Redesigning a small helical binder against a glycine cleavage H protein

The target is the glycine cleavage system H protein from Chloroflexota, a protein that carries reaction intermediates between the enzymes that break down glycine. The sequence used here may be only one domain of it.

Target sequence: MANLTYPANLKYTESDEWVRVDGDQATIGITDYAQDQLGDIVYIELPWDASQSVSHEAKFGDIESVKATSELISPISGEMVKVNEALKDTPELINDSPYDEGWMLVVKVTKPEELDSLMSAEEYQPGRPLPGRPLPGRPQGSPLLYTGLASQSGV

The binder is a minibinder of 70 residues, built mostly from helices.

Starting binder sequence: DAFRELYRLYEEAGPSLEFRQARNRLFFEFLEEELARRGIPYDDEHRAEVRRIRAAINRAINREMRRLAQ

Computed backbone of the complex, before any changes:
Amino acid sequence: MANLTYPANLKYTESDEWVRVDGDQATIGITDYAQDQLGDIVYIELPWDASQSVSHEAKFGDIESVKATSELISPISGEMVKVNEALKDTPELINDSPYDEGWMLVVKVTKPEELDSLMSAEEYQPGRPLPGRPLPGRPQGSPLLYTGLASQSGV
Amino acid sequence: DAFRELYRLYEEAGPSLEFRQARNRLFFEFLEEELARRGIPYDDEHRAEVRRIRAAINRAINREMRRLAQ
């Protein structure tokens, strides 16, 4: 059972990508939470010709595991500088080392204001209920939280 | 053979959904065969060995795709 980590020097998205900013460049990958949810990653499709651009909230690739397929969504707009070609043969680097060897793209940031909308490690709360799901019930005993509303039974 | 069909799909439309599904089927067929040949279950006790096998299968598929592209 793994303890999931979220390095404080990174920024994060609601779709579970991370961003490391280094001057005018940014490195992009998926979080420890994302790799844990996917399970064993067996295939990744990236823009292997690193002469392309990526756009904020646009798909840049596909990731496939033993139990799921997911799209990769860019957290930022930029011109690609490089792509991690090791992932062609060894996509499990993402499982083993999501923040180091498992990086996916490096881009030169073209719209730096987009970084302001990304989350800090403290703000990143993976596992939040998906839209349309009921929230888990709370134990009774928080009266100020429920002023004007009926309290739920705790247990 | 299976590799020629996989290459045809890629040549027609790149890494389309159909290509990725076909590739995944081939990958897991090889994985199942290799694990059975070695008598290795797919579980946490054998995780490191299974990962090495998966990597070898990926390399073999990628190598054959490059060969067919020439």

Every structure here is computed, and so is every effect, each judged by how a structure prediction model scores the interface; nothing is measured.

In the starting model, the binder's second helix lies against target strands. Its Arg20 forms salt bridges with the target's Asp62 and Glu64 and packs against Tyr43, though it also sits near the like-charged Lys59. On the same helix, Arg23 packs against Tyr43, Asn24 hydrogen-bonds to Glu64, and Phe27 and Phe28 cover Val42, with Phe28 also reaching Val66. The third helix faces an acidic stretch of the target. Arg47 and Arg51 pair with Asp96, Arg51 and Arg54 pair with Asp40, Arg59 packs against Asp89, and the side chains of Asn58 and Asn62 hydrogen-bond to the target backbone at Val42 and Lys88. Two loop residues complete the contact: Pro15 against Glu45, and Tyr42, hydrogen-bonded to Asp40. This design is the first incumbent, and each round is compared with whichever design holds that place.

Round 1 makes two substitutions, isoleucine in place of Tyr42 in a loop and tyrosine in place of Arg51 on helix 3. For the binder in complex with the target, the double variant is predicted to be an affinity-reducing change, and the incumbent stays. Tyr42 had a hydrogen bond to the target's Asp40, and Arg51 had salt bridges with Asp40 and Asp96. The variant's own placement is too uncertain to read. Isoleucine cannot hydrogen-bond through its side chain and tyrosine lacks arginine's positive charge, so both losses may matter, but the round cannot separate them.

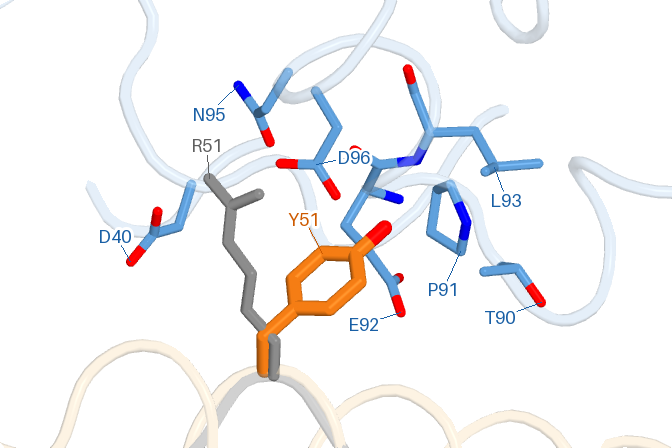
Close-up of tyrosine in place of the binder's Arg51, laid onto the earlier design's pose, with the old side chain gray, the new one orange and target residues including Asp40, Glu92 and Asp96 blue. Only one of the repeated predictions is pictured each time, with dashes for its possible hydrogen bonds; the discussion ignores those that don't recur across predictions.

Round 2 puts leucine in place of Phe28 on helix 2 and glutamate in place of Asn58 on helix 3. In this model, the pair appears to leave the binder worse at binding the target, so the incumbent stays. Phe28 covered the target's Val42 and Val66; Asn58 hydrogen-bonded to the backbone of Val42 and packed against Asp89. The new contacts cannot be read with confidence. One likely problem is glutamate's negative charge arriving beside Asp89, though the smaller leucine may contribute too.

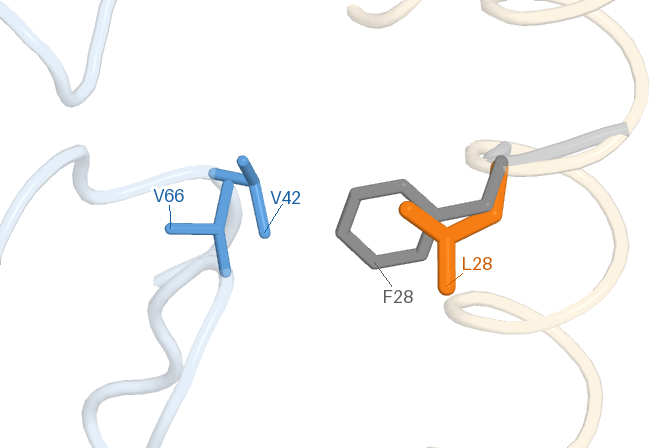
Close-up of leucine in place of the binder's Phe28, laid onto the earlier design's pose, with the target's Val42 and Val66.

Round 3 puts glutamate in place of Arg23 on helix 2 and glutamine in place of Asn62 on helix 3. The combination is expected to render the binder less sticky toward the target, and the incumbent stays. Arg23 packed against the target's Tyr43, while Asn62 hydrogen-bonded to the backbone of Lys88 and to Asp89. Again the variant's pose is unclear. A negative charge probably suits this acidic face poorly, but the glutamine, one carbon longer than asparagine, could also be at fault.

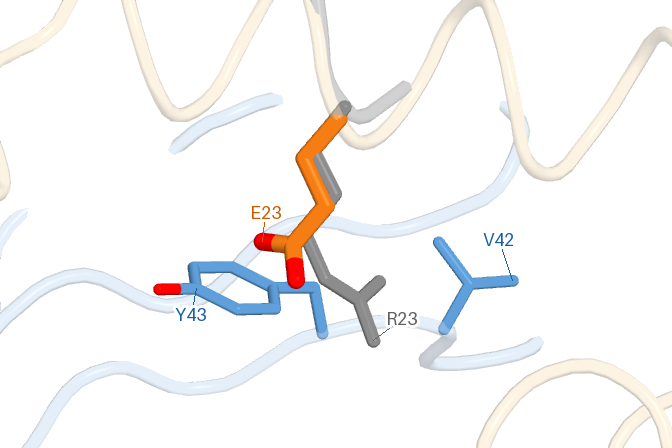
Close-up of glutamate in place of the binder's Arg23, laid onto the earlier design's pose, with the target's Val42 and Tyr43.

Round 4 puts alanine in place of Pro15 in the first loop and leucine in place of Asn24 on helix 2. For the binder in complex with the target, this double variant is predicted to be an affinity-enhancing change, and it becomes the incumbent. Ala15 keeps the contact with the target's Glu45. At position 24, a hydrogen bond to Glu64 gives way to leucine packing against that same residue. The contacts do not show why this is preferred, or which substitution deserves the credit.

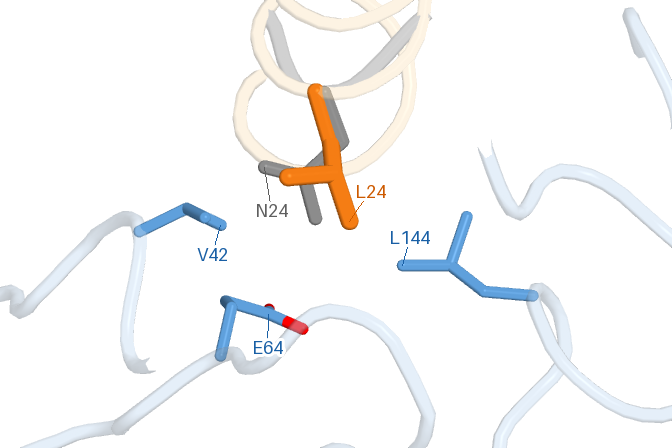
Close-up of leucine in place of the binder's Asn24, with the old binder laid onto the new pose and the target's Val42, Glu64 and Leu144.

Round 5 makes one substitution in the new incumbent, leucine in place of Arg20 on helix 2. In this model, it appears to leave the binder far worse at binding the target, and the incumbent stays. Arg20 packed against the target's Tyr43 and Asp62 and formed salt bridges with Asp62 and Glu64. Leucine's new position is not reliably predicted, but it carries no charge, so it cannot replace those salt bridges. That loss is the likely reason.

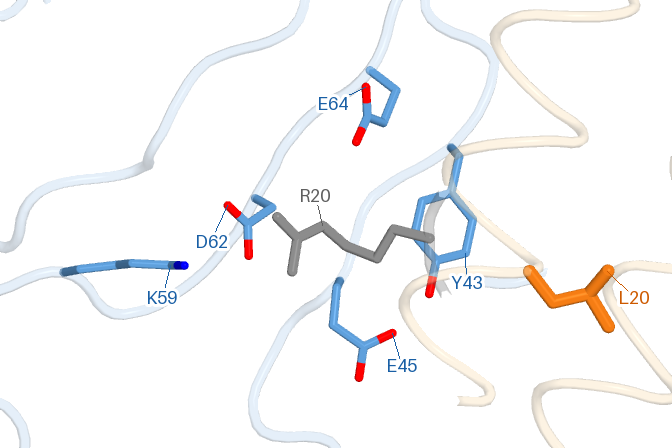
Close-up of leucine in place of the binder's Arg20, laid onto the earlier design's pose, with the target's Tyr43, Glu45, Lys59, Asp62 and Glu64.

Round 6 combines arginine in place of Glu11 on helix 1 with leucine in place of Arg20. The pair is expected to render the binder much less sticky toward the target, so the incumbent stays. Glu11 had no steady contact with the target, while Arg20 had the salt bridges just described. The pose is again uncertain. The result fits the loss of charge at position 20, and a new arginine at position 11 does not make up for it.

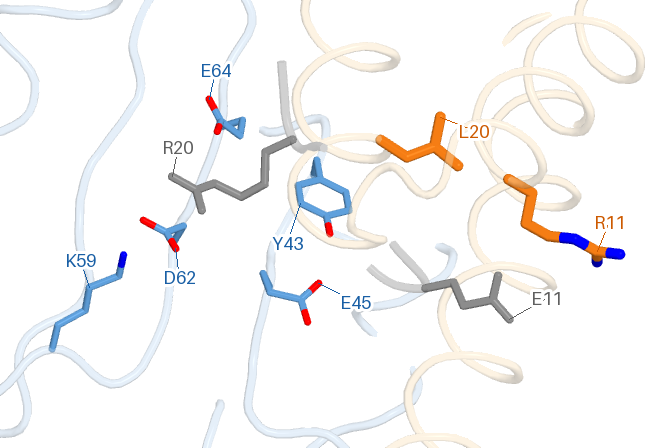
Close-up of leucine in place of Arg20 and arginine in place of Glu11 in the binder, laid onto the earlier design's pose, with the target's Tyr43, Glu45, Lys59, Asp62 and Glu64.

Round 7 puts threonine in place of Arg20. For the binder in complex with the target, this variant is predicted to be an affinity-reducing change, and the incumbent stays. This time the pose can be read: Thr20 packs only against the target's Glu64, the binder shifts, and Leu24 loses its own contact with Glu64. Threonine is polar but short and uncharged, so polarity alone is probably not enough here.

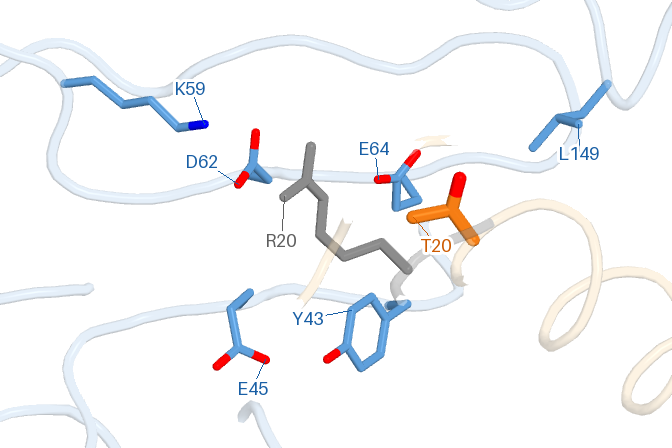
Close-up of threonine in place of the binder's Arg20, with the target's Tyr43, Glu45, Lys59, Asp62, Glu64 and Leu149.

Round 8 puts leucine in place of Arg20 and histidine in place of Phe27, both on helix 2. In this model, the pair appears to leave the binder far worse at binding the target, and the incumbent stays. Arg20 held the acidic pair Asp62 and Glu64, and Phe27 packed against Val42. Neither new side chain is placed with confidence. Losing the arginine's charge is a sufficient explanation, so the histidine's share stays unknown.

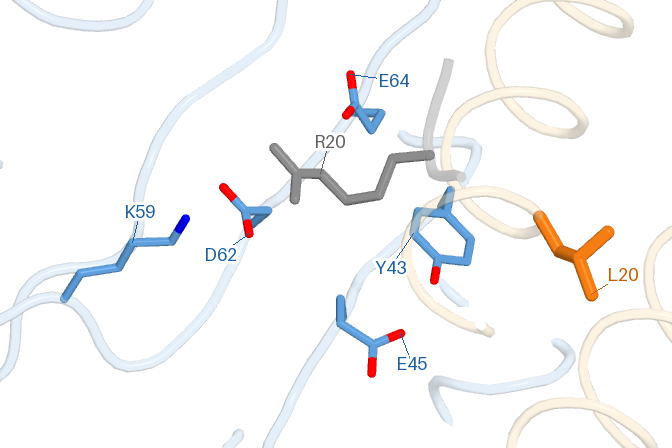
Close-up of leucine in place of the binder's Arg20, laid onto the earlier design's pose, with the target's Tyr43, Glu45, Lys59, Asp62 and Glu64.

Round 9 puts arginine in place of Glu11 on helix 1 and arginine in place of Ala60 on helix 3. The pair is expected to render the binder stickier toward the target, and it becomes the incumbent. Neither position has a steady contact with the target, before or after. The contacts therefore do not explain the gain, and the two substitutions cannot be told apart.

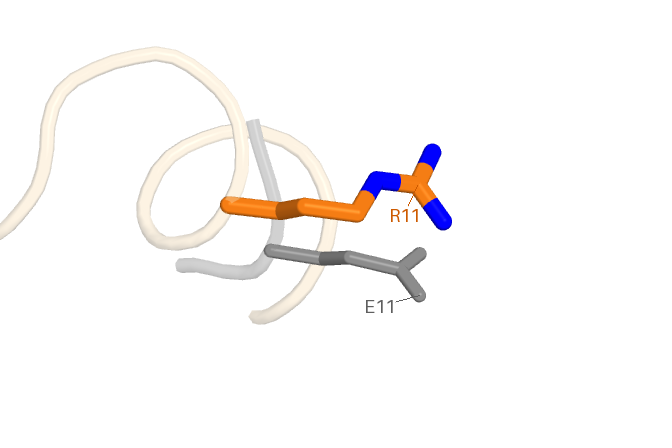
Close-up of arginine in place of the binder's Glu11, where no target residue is close enough to be drawn.

Round 10 puts methionine in place of Leu24 on helix 2 and lysine in place of Arg54 on helix 3. For the binder in complex with the target, this double variant is predicted to be a strongly affinity-reducing change, and the incumbent stays. Met24 reaches more of the target, touching Val42, Glu64 and Leu145, and Lys54 keeps the salt bridge with Asp40 but not the packing. Arg51 also gains a salt bridge with Asp40. However, the pose shifts and Arg20 loses Asp62, which may outweigh the gains.

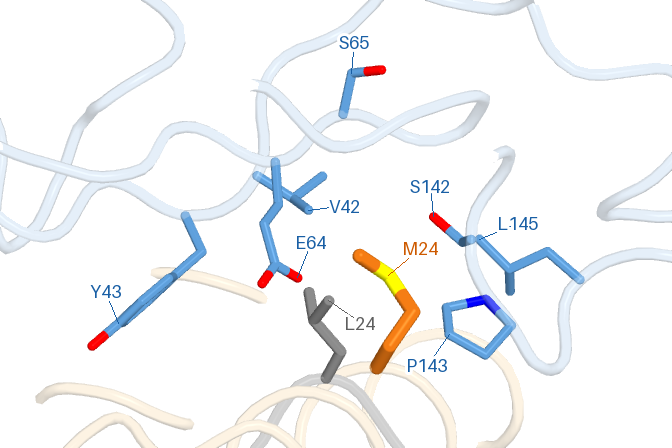
Close-up of methionine in place of the binder's Leu24, with the target's Val42, Tyr43, Glu64, Ser65, Ser142, Pro143 and Leu145.

Round 11 puts alanine in place of Arg25 on helix 2. In this model, it appears to leave the binder worse at binding the target, and the incumbent stays. Arg25 made only a light contact with the target's Leu144, and alanine makes none. Arg47 meanwhile gains a salt bridge with Asp96. The lost contact is so small that it hardly explains the result.

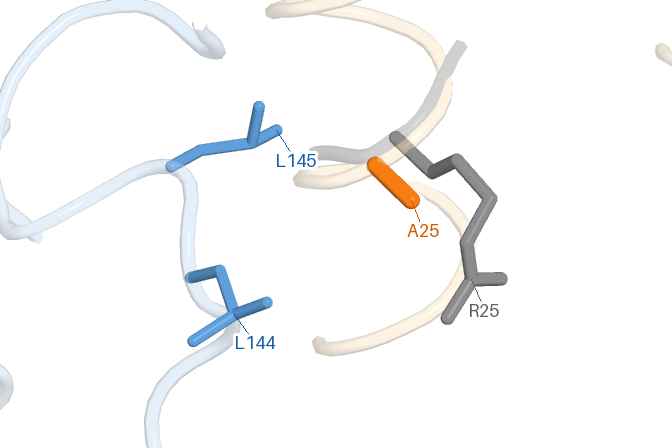
Close-up of alanine in place of the binder's Arg25, with the target's Leu144 and Leu145.

Round 12 puts glutamate in place of Arg66, near the end of helix 3. The change is expected to render the binder stickier toward the target, and this variant becomes the incumbent. Position 66 does not steadily touch the target with either side chain. Nearby, though, the binder's Arg63 gains a salt bridge with the target's Asp89, which may account for some of the improvement.

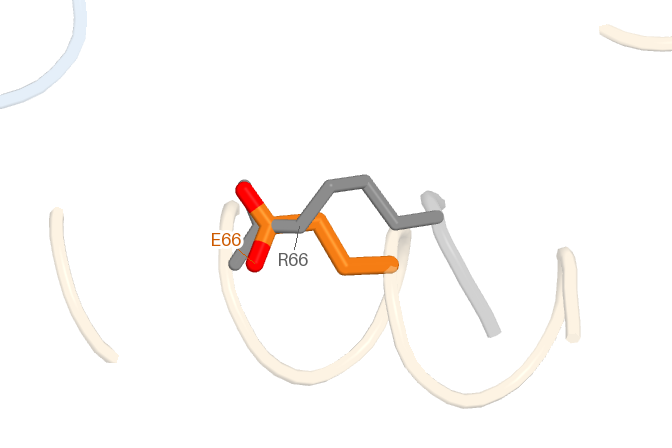
Close-up of glutamate in place of the binder's Arg66, where no target residue is close enough to be drawn.

Round 13 puts isoleucine in place of Leu31 on helix 2. For the binder in complex with the target, this variant is predicted to be a strongly affinity-reducing change, and the incumbent stays. Neither side chain has a steady contact with the target, yet the pose shifts and Tyr42 loses its hydrogen bond to Asp40. Isoleucine is the same size as leucine but differently shaped, so the effect may pass through the binder's own packing.

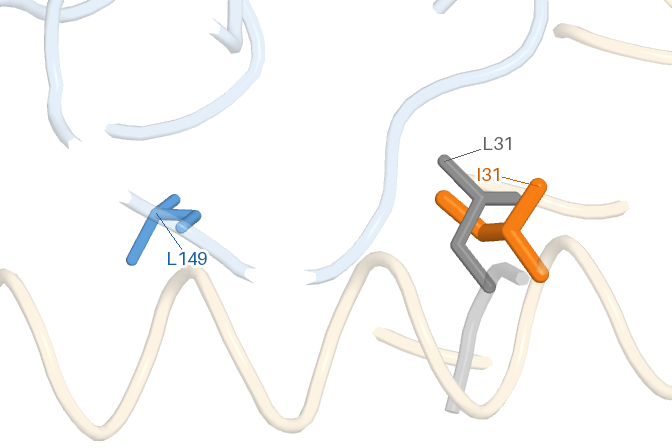
Close-up of isoleucine in place of the binder's Leu31, with the target's Leu149.

Round 14 puts proline in place of Ala2 on helix 1 and histidine in place of Phe27 on helix 2. In this model, the pair appears to leave the binder far worse at binding the target, and the incumbent stays. Position 2 does not touch the target. His27 still packs against Val42, and Leu24 now touches Val42 as well. Histidine is more polar than phenylalanine and may suit a valine less, but the proline could equally be responsible.

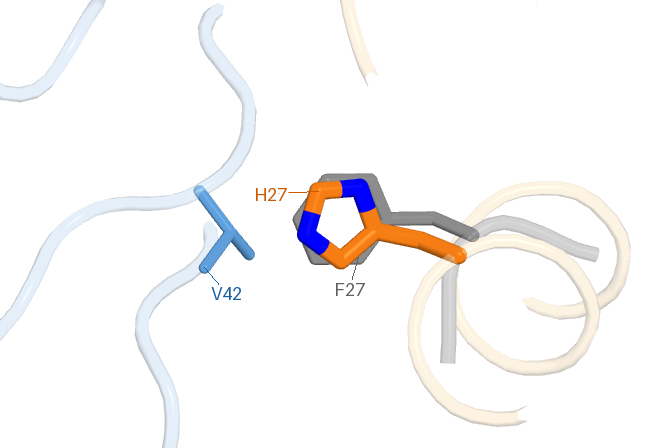
Close-up of histidine in place of the binder's Phe27, with the target's Val42.

Round 15 again puts histidine in place of Phe27, now with isoleucine in place of Val50 on helix 3. The pair is expected to render the binder less sticky toward the target, and the incumbent stays. His27 keeps its contact with Val42, Arg20 and Leu24 gain packing against Glu64 and Val42 respectively, and position 50 touches nothing on the target. Tyr42, however, loses its hydrogen bond to Asp40, a plausible part of the cost.

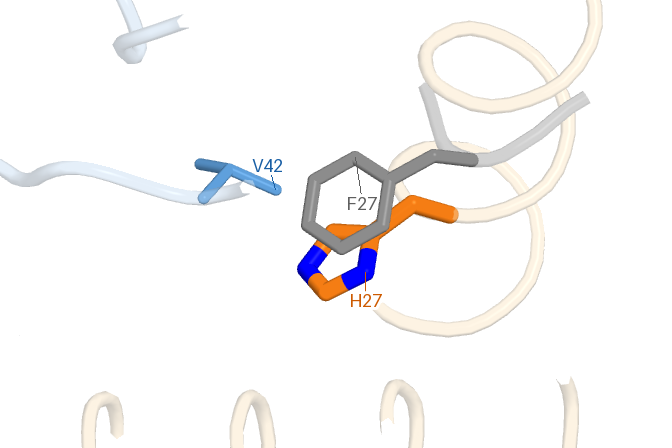
Close-up of histidine in place of the binder's Phe27, with the target's Val42.

Round 16 puts isoleucine in place of Leu35 on helix 2 and aspartate in place of Arg51 on helix 3. For the binder in complex with the target, this double variant is predicted to be a strongly affinity-reducing change, and the incumbent stays. Leu35 had no steady target contact, while Arg51 formed a salt bridge with Asp96. The new pose is not dependable, but aspartate reverses the charge facing an acidic residue, so repulsion is a likely contributor.

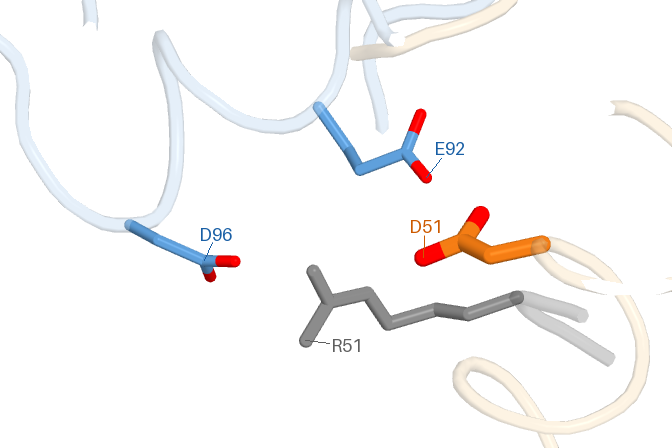
Close-up of aspartate in place of the binder's Arg51, laid onto the earlier design's pose, with the target's Glu92 and Asp96.

Round 17 returns to leucine in place of Arg20, alone, in the current incumbent. In this model, it appears to leave the binder far worse at binding the target, and the incumbent stays. Here Arg20 has a salt bridge with Asp62 and packs against Tyr43 and Asp62. The leucine's placement is unclear, but the missing positive charge is again the likely reason.

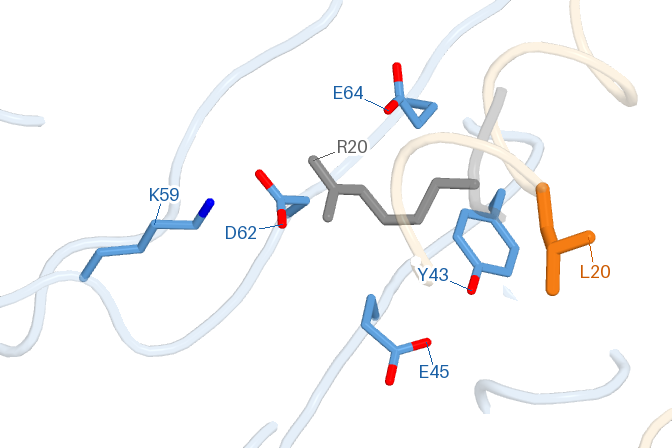
Close-up of leucine in place of the binder's Arg20, laid onto the earlier design's pose, with the target's Tyr43, Glu45, Lys59, Asp62 and Glu64.

Round 18 puts glutamine in place of Phe28 on helix 2. The change is expected to render the binder less sticky toward the target, and the incumbent stays. Phe28 packed against Val66, Leu145 and Leu149; Gln28 has no steady contact. Tyr10 gains a hydrogen bond to Glu45 and Arg20 packs against Glu64, while Leu24 loses Glu64. A polar side chain is probably a poor replacement for an aromatic one among these greasy residues.

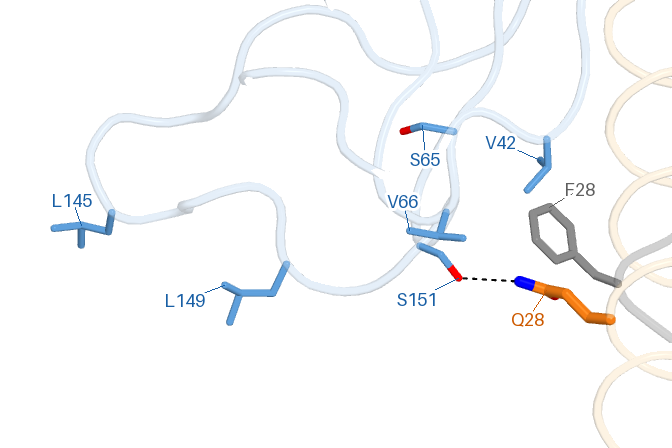
Close-up of glutamine in place of the binder's Phe28, with the target's Val42, Ser65, Val66, Leu145, Leu149 and Ser151.

Round 19 puts methionine in place of Gln21 on helix 2. For the binder in complex with the target, this variant is predicted to be a strongly affinity-reducing change, and the incumbent stays. Gln21 packed against Leu144, whereas Met21 only grazes Thr69. The pose shifts, and Arg63 loses its salt bridge with Asp89, although Arg20 gains packing against Glu64. The lost salt bridge may be part of the reason.

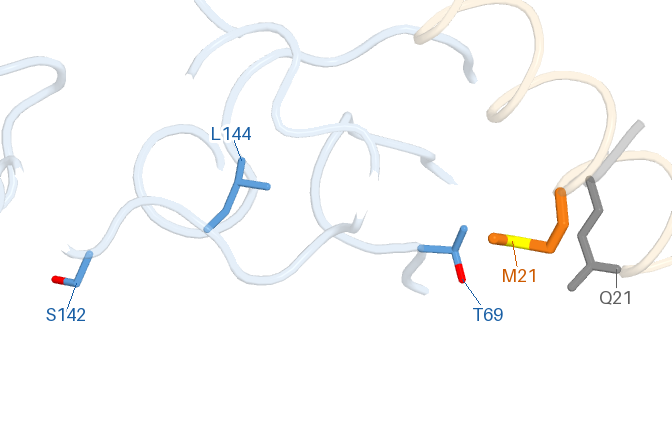
Close-up of methionine in place of the binder's Gln21, with the target's Thr69, Ser142 and Leu144.

The overall best is therefore the incumbent from round 12, which carries Ala15, Leu24, Arg11, Arg60 and Glu66. It is predicted to bind far better than the starting design, and its interface is modelled with confidence.

Final binder sequence: DAFRELYRLYREAGASLEFRQARLRLFFEFLEEELARRGIPYDDEHRAEVRRIRAAINRRINREMERLAQ

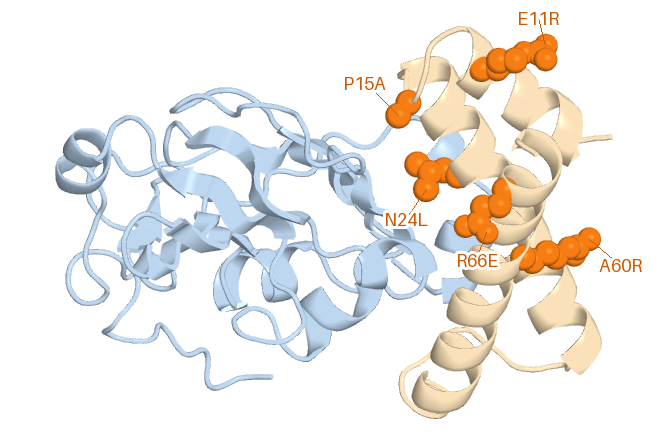
The whole final complex, with the target pale blue, the binder pale orange and the side chains that differ from the start shown as orange spheres.

What does this target want from a binder? Above all, the predictions favor arginine at position 20, facing Asp62, Glu64 and Tyr43. Leucine there is heavily penalized even as a lone substitution, and threonine also loses. Position 28 favors a large aromatic side chain against Val66, Leu145 and Leu149: glutamine fails alone, and leucine fails alongside another change. Position 27 probably favors phenylalanine against Val42, though histidine was only ever tried with a partner.

On helix 3, the acidic residues Asp40, Asp89 and Asp96 appear to call for positive side chains, supplied in the final model by Arg51, Arg54 and Arg63. Tyrosine and aspartate at position 51 both accompany losses, but never alone. Asn58 and Asn62, which hydrogen-bond to the target's backbone, look worth keeping, with the same caution. Leucine at position 24 and alanine at position 15 belong to a favored pair whose shares are unknown.

The predictions also favor keeping Gln21, Arg25 and Leu31, even though Arg25 makes little contact and Leu31 none that is steady. Conversely, the changes at positions 11, 60 and 66 accompany gains without touching the target. The contact map is thus a useful guide, but not a complete one. What to avoid is clearest at the interface: removing the positive charge at position 20, placing negative charge against the acidic face, and putting polar side chains where the target is greasy.